Editing an antibody Fv against a Sphingomonas DNA-binding domain

The target was a Cro/C1-type HTH DNA-binding domain-containing protein from Sphingomonas: MTAPLRPLPRLKQLAREINVTVPTLARVIGRSETYFRKRWNADTYLLDLPGEEIETLARFFGVPASELGG

The starting Fv, with VH and VL each numbered sequentially, was: VH: QVQLVESGGGLVKPGGSLRLSCAASGFTISDALMNWVRQAPGKGLEWVGRIKPGTGSPTTDHAAPVKGRFAISRDDSENTLYLQMNSLKTEDTAVYYCTTDDQSEGDDNALAMSVWGQGTMVTVSS VL: DIQMTQSPSSLSASVGDRVTITCRAGQSVIDILNWYQQKPGKAPKLLIYAADELQSGVPSRFSGSGSGTDFTLTISSLQREDFATYYCQQGFGLPSFGGGTKVEIK

Folding the sequences together gives this model.
């Protein structure tokens, strides 16, 4: 019934809204910039991160984790 | 040269209204996350609110003490940020700064505030 | 809101001393923590971003450390121009500042 979730596009939209950068988001999830850029640049709508990292991003942006595939 | 200049401060009675301006130069304000930060005399810094980048109907966030009383807007053609303050209280007395981050593409910014105006003083007193 | 507690609220030190200022967050802010210097009558100036990254143009005697909830700003050899109030600011949630630390030079 609902449209499929698009967590990676949503994450990119949230990042643009506050001008947060990829290096800063890597810090938010406690990972290297290289690790995070691999997910950021993936050719997919999905956000290939562990649930805990998705939860941390959701808290950082102040949105429900379900918006990021959590 | 990136620069922010606030104006519009002054003396206003409790319950009154005042609009502050922040003129930006050296960058396009609709591309930036713009903040208002205030400092009561002899006190620390307090974040007031922000307006998100993007054209159209950009969203804003506000600190709890000012939510519903203050509104942040901008005029992109004048490259100017505004803070509309309504229902002013004596505890709103402060120097008000506009701030943003002057980051290069891809730089780690940690949502820091690297660019500040000189501030404009608002005094709310009978 | 994420509460930020700075200590001490003030300190006095001599030129050449090592000065340490601490900031504690009420919940983890990871390392999304920034430090500012403010001199009387002036706007704040960014010193350190992301807990330990030195802002361009800031002298190397300033350094930051910490992650999670506990953070430290260190001035390795205090100079006369370092008389100021220092603030931490978290950017993990909606921004909030610590209460400030006033550094007075003897």
């Amino acid at each position: 019934m609902t449209a499929p979730l698009r967590p990676l596009p949503r994450l990119k939209q949230l990042a643009r809204e506050i001008n947060v950068t990829v290096p800063t988001l890597a810090r938010v999830i406690g990972r290297s910039e290289t690790y995070f850029r691999k997910r950021w640049n993936a050719d997919t709508y999905l956000l290939d991160l562990p649930g805990e990292e998705i939860e941390t991003l959701a808290r950082f942006f102040g949105v429900p984790a379900s918006e990021l595939g959590g | 040269q990136v620069q922010l200049v606030e104006s519009g401060g002054g003396l206003v009675k409790p319950g009154g209204s005042l609009r502050l301006s922040c003129a930006a130069s050296g960058f396009t304000i609709s591309d930036a996350l713009m903040n208002w930060v205030r400092q009561a005399p002899g006190k620390g810094l307090e974040w007031v609110g922000r307006i998100k980048p993007g054209t159209g109907s950009p969203t804003t966030d506000h600190a709890a003490p000012v939510k519903g009383r203050f509104a942040i807007s901008r005029d992109d053609s004048e490259n100017t940020l505004y803070l509309q303050m309504n229902s002013l209280k004596t505890e709103d007395t402060a120097v008000y700064y506009c701030t943003t981050d002057d980051q290069s593409e891809g730089d780690d910014n940690a949502l820091a505030m690297s660019v500040w105006g000189q501030g404009t003083m608002v005094t709310v007193s009978s | 809101d994420i509460q930020m507690t700075q200590s001490p609220s003030s300190l006095s030190a001599s030129v050449g001393d090592r000065v340490t200022i601490t900031c504690r967050a009420g919940q983890s802010v990871i390392d999304i923590l920034n430090w500012y210097q403010q001199k009387p009558g002036k706007a704040p100036k960014l010193l350190i971003y992301a807990a330990d990254e030195l802002q361009s143009g800031v002298p190397s005697r300033f350094s930051g450390s910490g992650s999670g909830t506990d953070f430290t700003l260190t001035i390795s050899s205090l100079q006369r121009e370092d008389f100021a109030t220092y603030y931490c600011q978290q950017g993990f949630g909606l921004p909030s500042f610590g209460g400030g630390t006033k550094v007075e030079i003897k």

All structures and binding outcomes here were computed, not measured.

The first candidate was VH Asp107Leu + VL Phe92Trp. Asp107, in CDR-H3, had hydrogen-bonded through its backbone to target Thr21, and Phe92, in CDR-L3, had rested against target Thr56, Arg59 and Phe60. Predicted binding went down from the starting design, which remained the parent. The complex could not be placed reliably. Tryptophan may have been too bulky, but either edit could have been responsible.

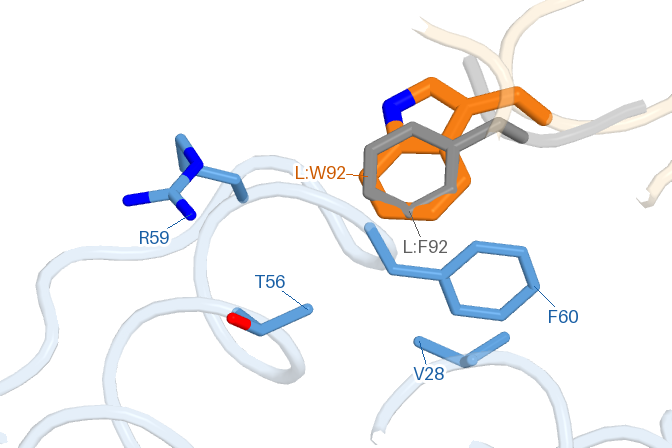
VL Phe92Trp near target Val28, Thr56, Arg59 and Phe60, with the old side chain gray, the new one orange and the target blue. Only one of the repeated predictions is pictured each time, with dashes for its possible hydrogen bonds; the text counts only contacts that most of the models share.

VH Leu33Phe changed a CDR-H1 residue that lay against target Ile18. Relative to the parent, it was predicted to strongly disfavor complex formation, and it was dropped. No dependable binding pose emerged. A rigid aromatic ring probably did not fit the space that leucine had filled.

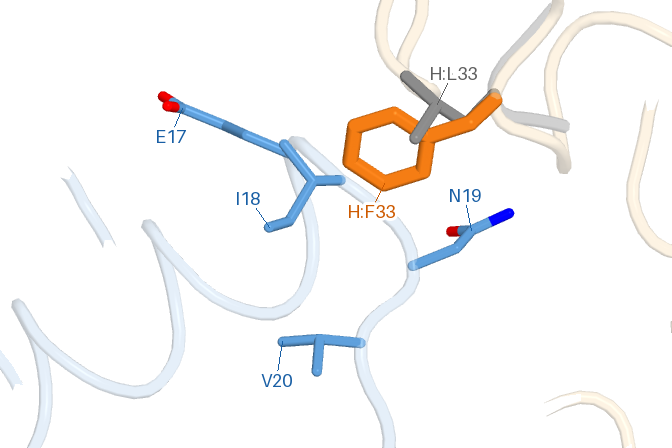
VH Leu33Phe laid onto the parent's pose, near target Glu17, Ile18, Asn19 and Val20.

VH Asp107His returned to the residue whose backbone bonded to target Thr21. In the model it seemed not to matter for binding, so the parent stayed. His107 made no consistent contact. Neighboring VH Asp108 picked up a hydrogen bond to Thr21 but lost its salt bridge to target Arg27, and VH Lys52 slipped off target Ile18. The loop apparently could trade contacts at little cost.

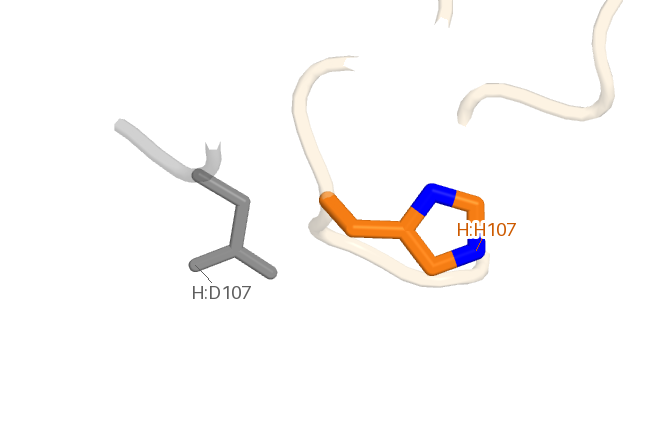
VH Asp107His, with no target residue close enough to be drawn.

VH Asn109Val replaced a CDR-H3 residue that hydrogen-bonded to target Thr24 and the backbone of target Asn19. The model expected binding to hold, and the edit was not adopted. Val109 had no stable contact, while VH Asp108 again gave up target Arg27 and took over target Thr21 from VH Asp107. That rearrangement may have offset the missing asparagine bonds.

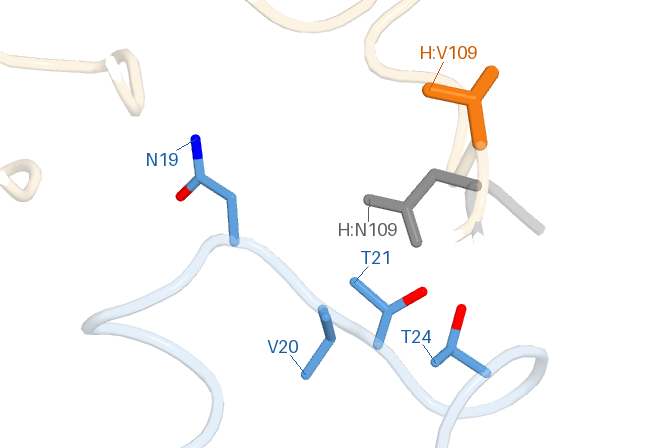
VH Asn109Val near target Asn19, Val20, Thr21 and Thr24.

VL Ile30Leu + VL Ala50Gly altered CDR-L1, where Ile30 touched target Val28, and CDR-L2, where Ala50 touched target Arg27. The predicted advantage in binding went to the parent, which was retained. The candidate's pose was uncertain. Leucine branches differently from isoleucine, and glycine removes a methyl group and loosens the backbone, so either could have spoiled the fit on this target helix.

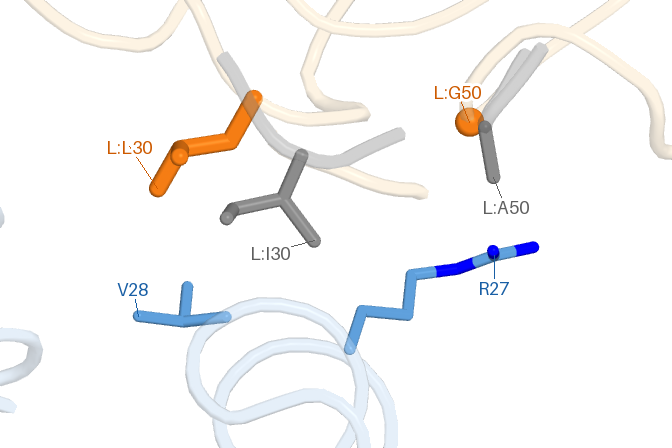
VL Ile30Leu + VL Ala50Gly near target Arg27 and Val28.

VL Asp31Thr replaced a CDR-L1 residue that lay against target Arg27 and formed a salt bridge with it. With this edit, the binder was predicted to grip the target more tightly, and it became the parent. Thr31 only grazed Arg27. VH Asp108 also left that arginine and replaced VH Asp107 in bonding to target Thr21. A similar shift had brought no gain before, so the contacts did not explain the result. Exposed salt bridges often contribute little, because their charges are already well solvated by water.

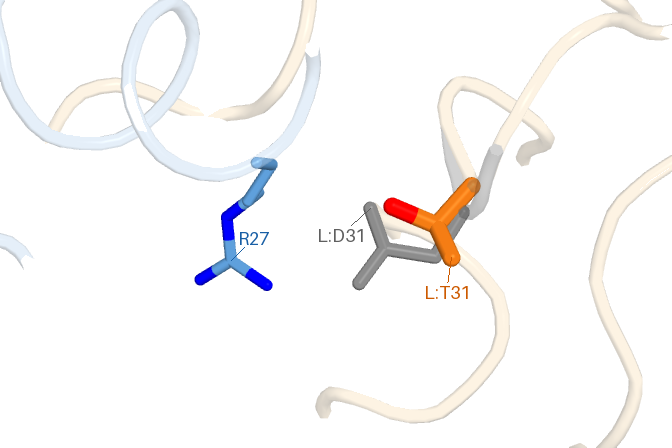
VL Asp31Thr beside target Arg27.

VL Phe92Tyr added a hydroxyl to the ring that, in the new parent, sat against target Arg59 and Phe60. Modelled binding went down, and the edit was discarded. With no trustworthy pose to inspect, one could only infer that the site disliked the extra length or the burial of a polar group.

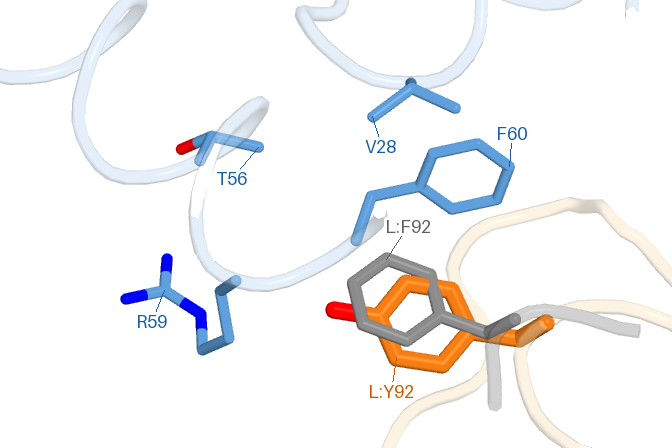
VL Phe92Tyr near target Val28, Thr56, Arg59 and Phe60.

VH Leu33Gln + VL Ile30Asp changed the residues touching target Ile18 and Val28, respectively. Relative to the parent, the pair was predicted to disfavor complex formation by a wide margin and was set aside. The model found no convincing arrangement. Both edits put polar groups against hydrophobic side chains, where shedding water would probably go unrewarded, though their separate costs were unknown.

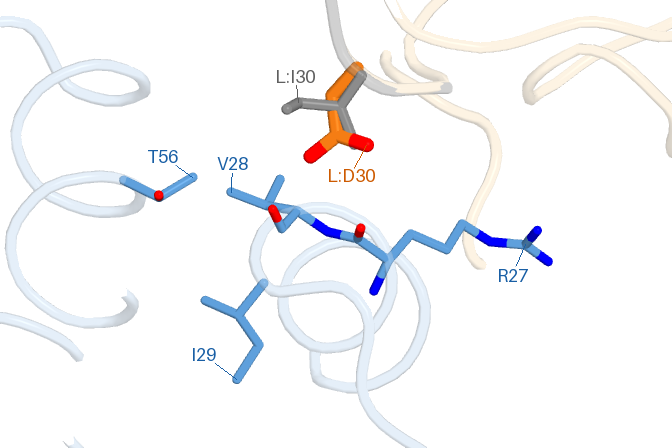
VL Ile30Asp laid onto the parent's pose, near target Arg27, Val28, Ile29 and Thr56.

VH Asn109Thr + VH Ala110Thr edited adjacent CDR-H3 positions. In the current parent, Asn109 had no lasting contact and Ala110 only brushed target Thr24. The pair seemed to help predicted binding, and both edits were carried forward. Thr109 nestled against target Asn19 and Val20, and its backbone hydrogen-bonded to Thr24 and to the Asn19 backbone. Thr110 lightly touched target Thr24 and Arg27. Elsewhere, VH Pro53 gained target Ile18 and Asn19 and VH Leu111 gained Thr24, while VH Leu33, Lys52 and Gln103 lost contacts. The threonines may have shaped the loop to present its backbone better, but neither was tested alone.

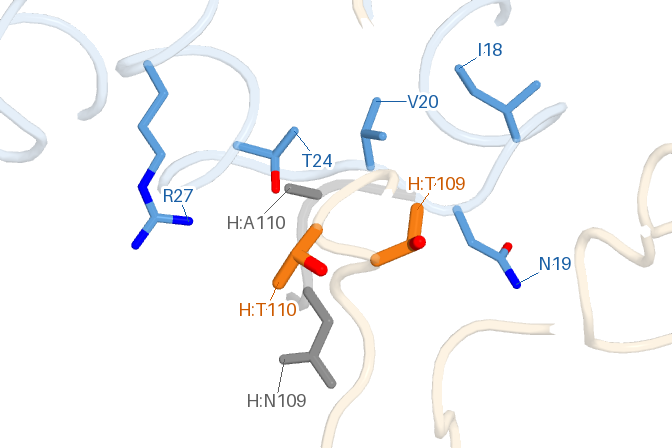
VH Asn109Thr + VH Ala110Thr near target Ile18, Asn19, Val20, Thr24 and Arg27.

VH Pro53Leu changed a CDR-H2 residue lying against target Glu17, Ile18 and Asn19, where a helix runs into a loop. The model expected binding to rise, and this candidate became the parent. Leu53 kept those contacts and added a backbone-to-backbone hydrogen bond with Glu17. VH Leu33 regained Ile18 and VH Lys52 regained Glu17, although VH Asp31 lost its backbone bond to Asn19. Proline has no backbone NH to donate, so replacing it probably made the new bond possible.

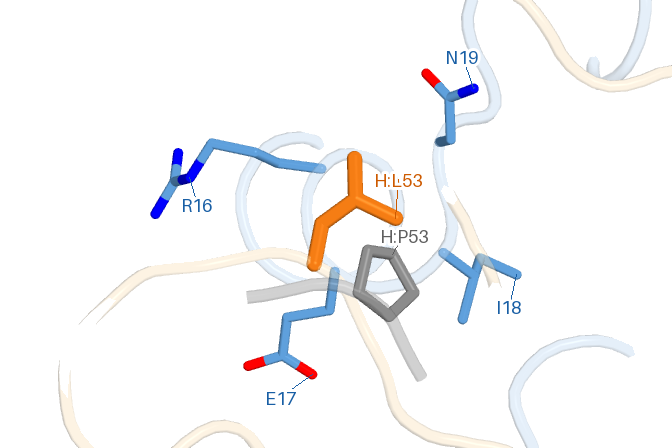
VH Pro53Leu near target Arg16, Glu17, Ile18 and Asn19.

VH Asp31Glu lengthened a CDR-H1 side chain that now only skimmed target Asn19. Against the parent, predicted binding was a tie, and aspartate stayed. Glu31 made equally little contact, suggesting that the position was too peripheral for its length to matter.

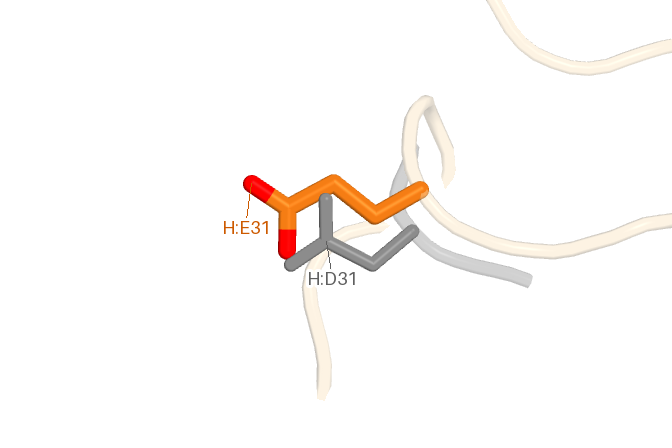
VH Asp31Glu, with no target residue near enough to be shown.

VH Leu111Glu changed the CDR-H3 residue seated against target Val20, Thr24 and Phe60. Once it was made, the binder was expected to grip far more loosely than the parent, so leucine was kept. Glu111 still reached Val20 and Phe60 but not Thr24, and VH Thr109 lost its backbone bond to target Asn19. Burying a carboxylate among hydrophobic groups was the likely penalty: touching the same residues is little help if the chemistry is mismatched.

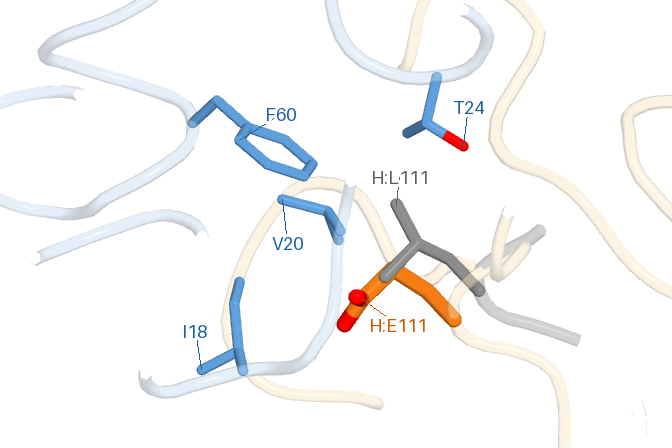
VH Leu111Glu near target Ile18, Val20, Thr24 and Phe60.

VL Phe92Val shrank the side chain resting on target Thr56, Arg59 and Phe60. Predicted binding was flat, leaving the parent in place. Val92 kept Arg59 and Phe60 but lost Thr56. VL Ile32 gained Phe60, VH Leu111 exchanged target Thr24 for Ile18, and VH Gln103 bonded to the target Asn19 backbone as VH Thr109 let go. The ring seemed dispensable, perhaps because neighbors could adjust around a smaller hydrophobic group.

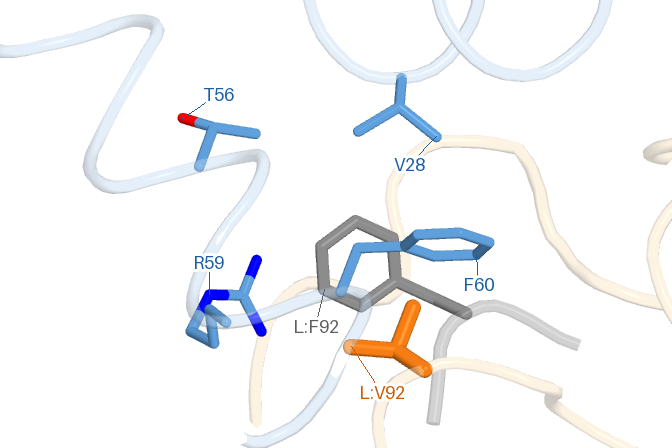
VL Phe92Val near target Val28, Thr56, Arg59 and Phe60.

VL Ala50Asn put an amide where alanine touched target Arg27. Relative to the parent, it appeared in the model to leave complex formation unaffected and was not taken up. Asn50 still lay against Arg27, VL Thr31 gained a hydrogen bond to that arginine, and VH Leu111 lost target Thr24. The site seemed to have room for a modest polar group without rewarding it.

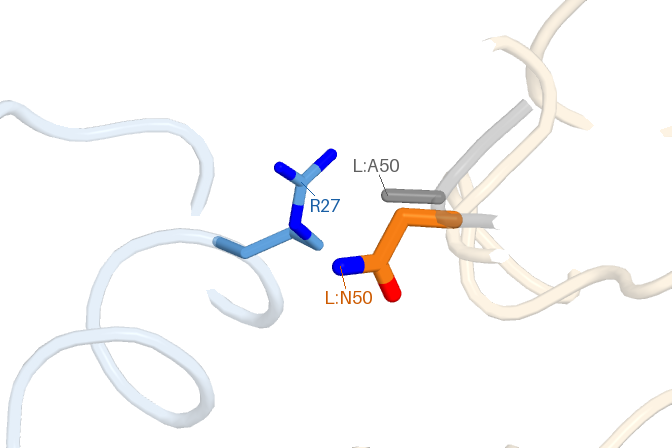
VL Ala50Asn beside target Arg27.

VH Lys52Asn shortened a CDR-H2 residue that lay along target Glu17 and Ile18. It seemed to hurt predicted binding severely and was rejected. Asn52 hardly reached either residue, and VH Leu111 lost target Thr24. Lysine's long hydrocarbon stem probably supplied packing that asparagine could not, and its charge may also have suited the nearby glutamate.

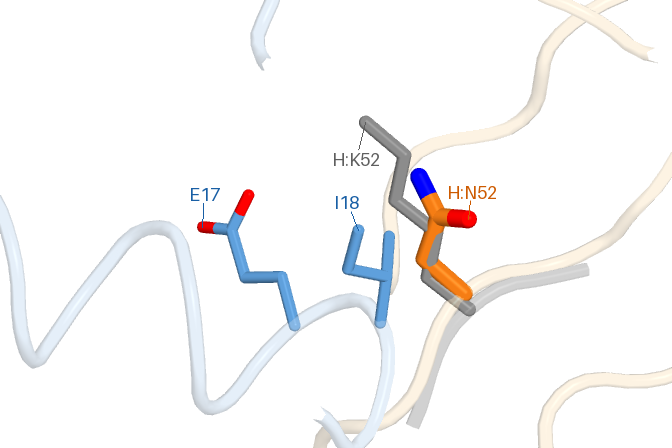
VH Lys52Asn near target Glu17 and Ile18.

The best design carried VH Pro53Leu + VH Asn109Thr + VH Ala110Thr + VL Asp31Thr. It was predicted to bind far better than the start, with a confidently modelled interface.

Its sequence was: VH: QVQLVESGGGLVKPGGSLRLSCAASGFTISDALMNWVRQAPGKGLEWVGRIKLGTGSPTTDHAAPVKGRFAISRDDSENTLYLQMNSLKTEDTAVYYCTTDDQSEGDDTTLAMSVWGQGTMVTVSS VL: DIQMTQSPSSLSASVGDRVTITCRAGQSVITILNWYQQKPGKAPKLLIYAADELQSGVPSRFSGSGSGTDFTLTISSLQREDFATYYCQQGFGLPSFGGGTKVEIK

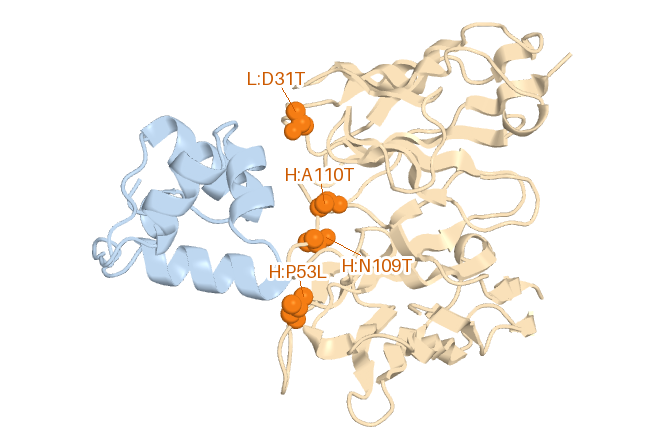
The final complex, with the target pale blue, the binder pale orange and the side chains that differ from the start as orange spheres.

Overall, the predictions favored well-fitted hydrophobic side chains over the target's nonpolar surface: VH Leu33 on Ile18, VH Leu111 on Val20 and Phe60, and VL Ile30 and Ile32 on Val28. Beside target Phe60, VL position 92 accepted phenylalanine or valine. Along target Glu17 and Ile18, the long VH Lys52 was preferred to asparagine.

From target Glu17 to Thr24, the predictions favored hydrogen bonds involving the backbone, with VH Leu53 pairing with Glu17 and VH Thr109, introduced alongside Thr110, pairing with Asn19. VH Asp108 bonded to target Thr21 and Thr24. Next to target Arg27, neutral threonine at VL position 31 was preferred to a salt-bridging aspartate. The changes to avoid, by these predictions, were a buried charge at VH 111, an aromatic ring at VH 33, a shortened side chain at VH 52 and tyrosine at VL 92, and probably also polar groups facing target Ile18 and Val28.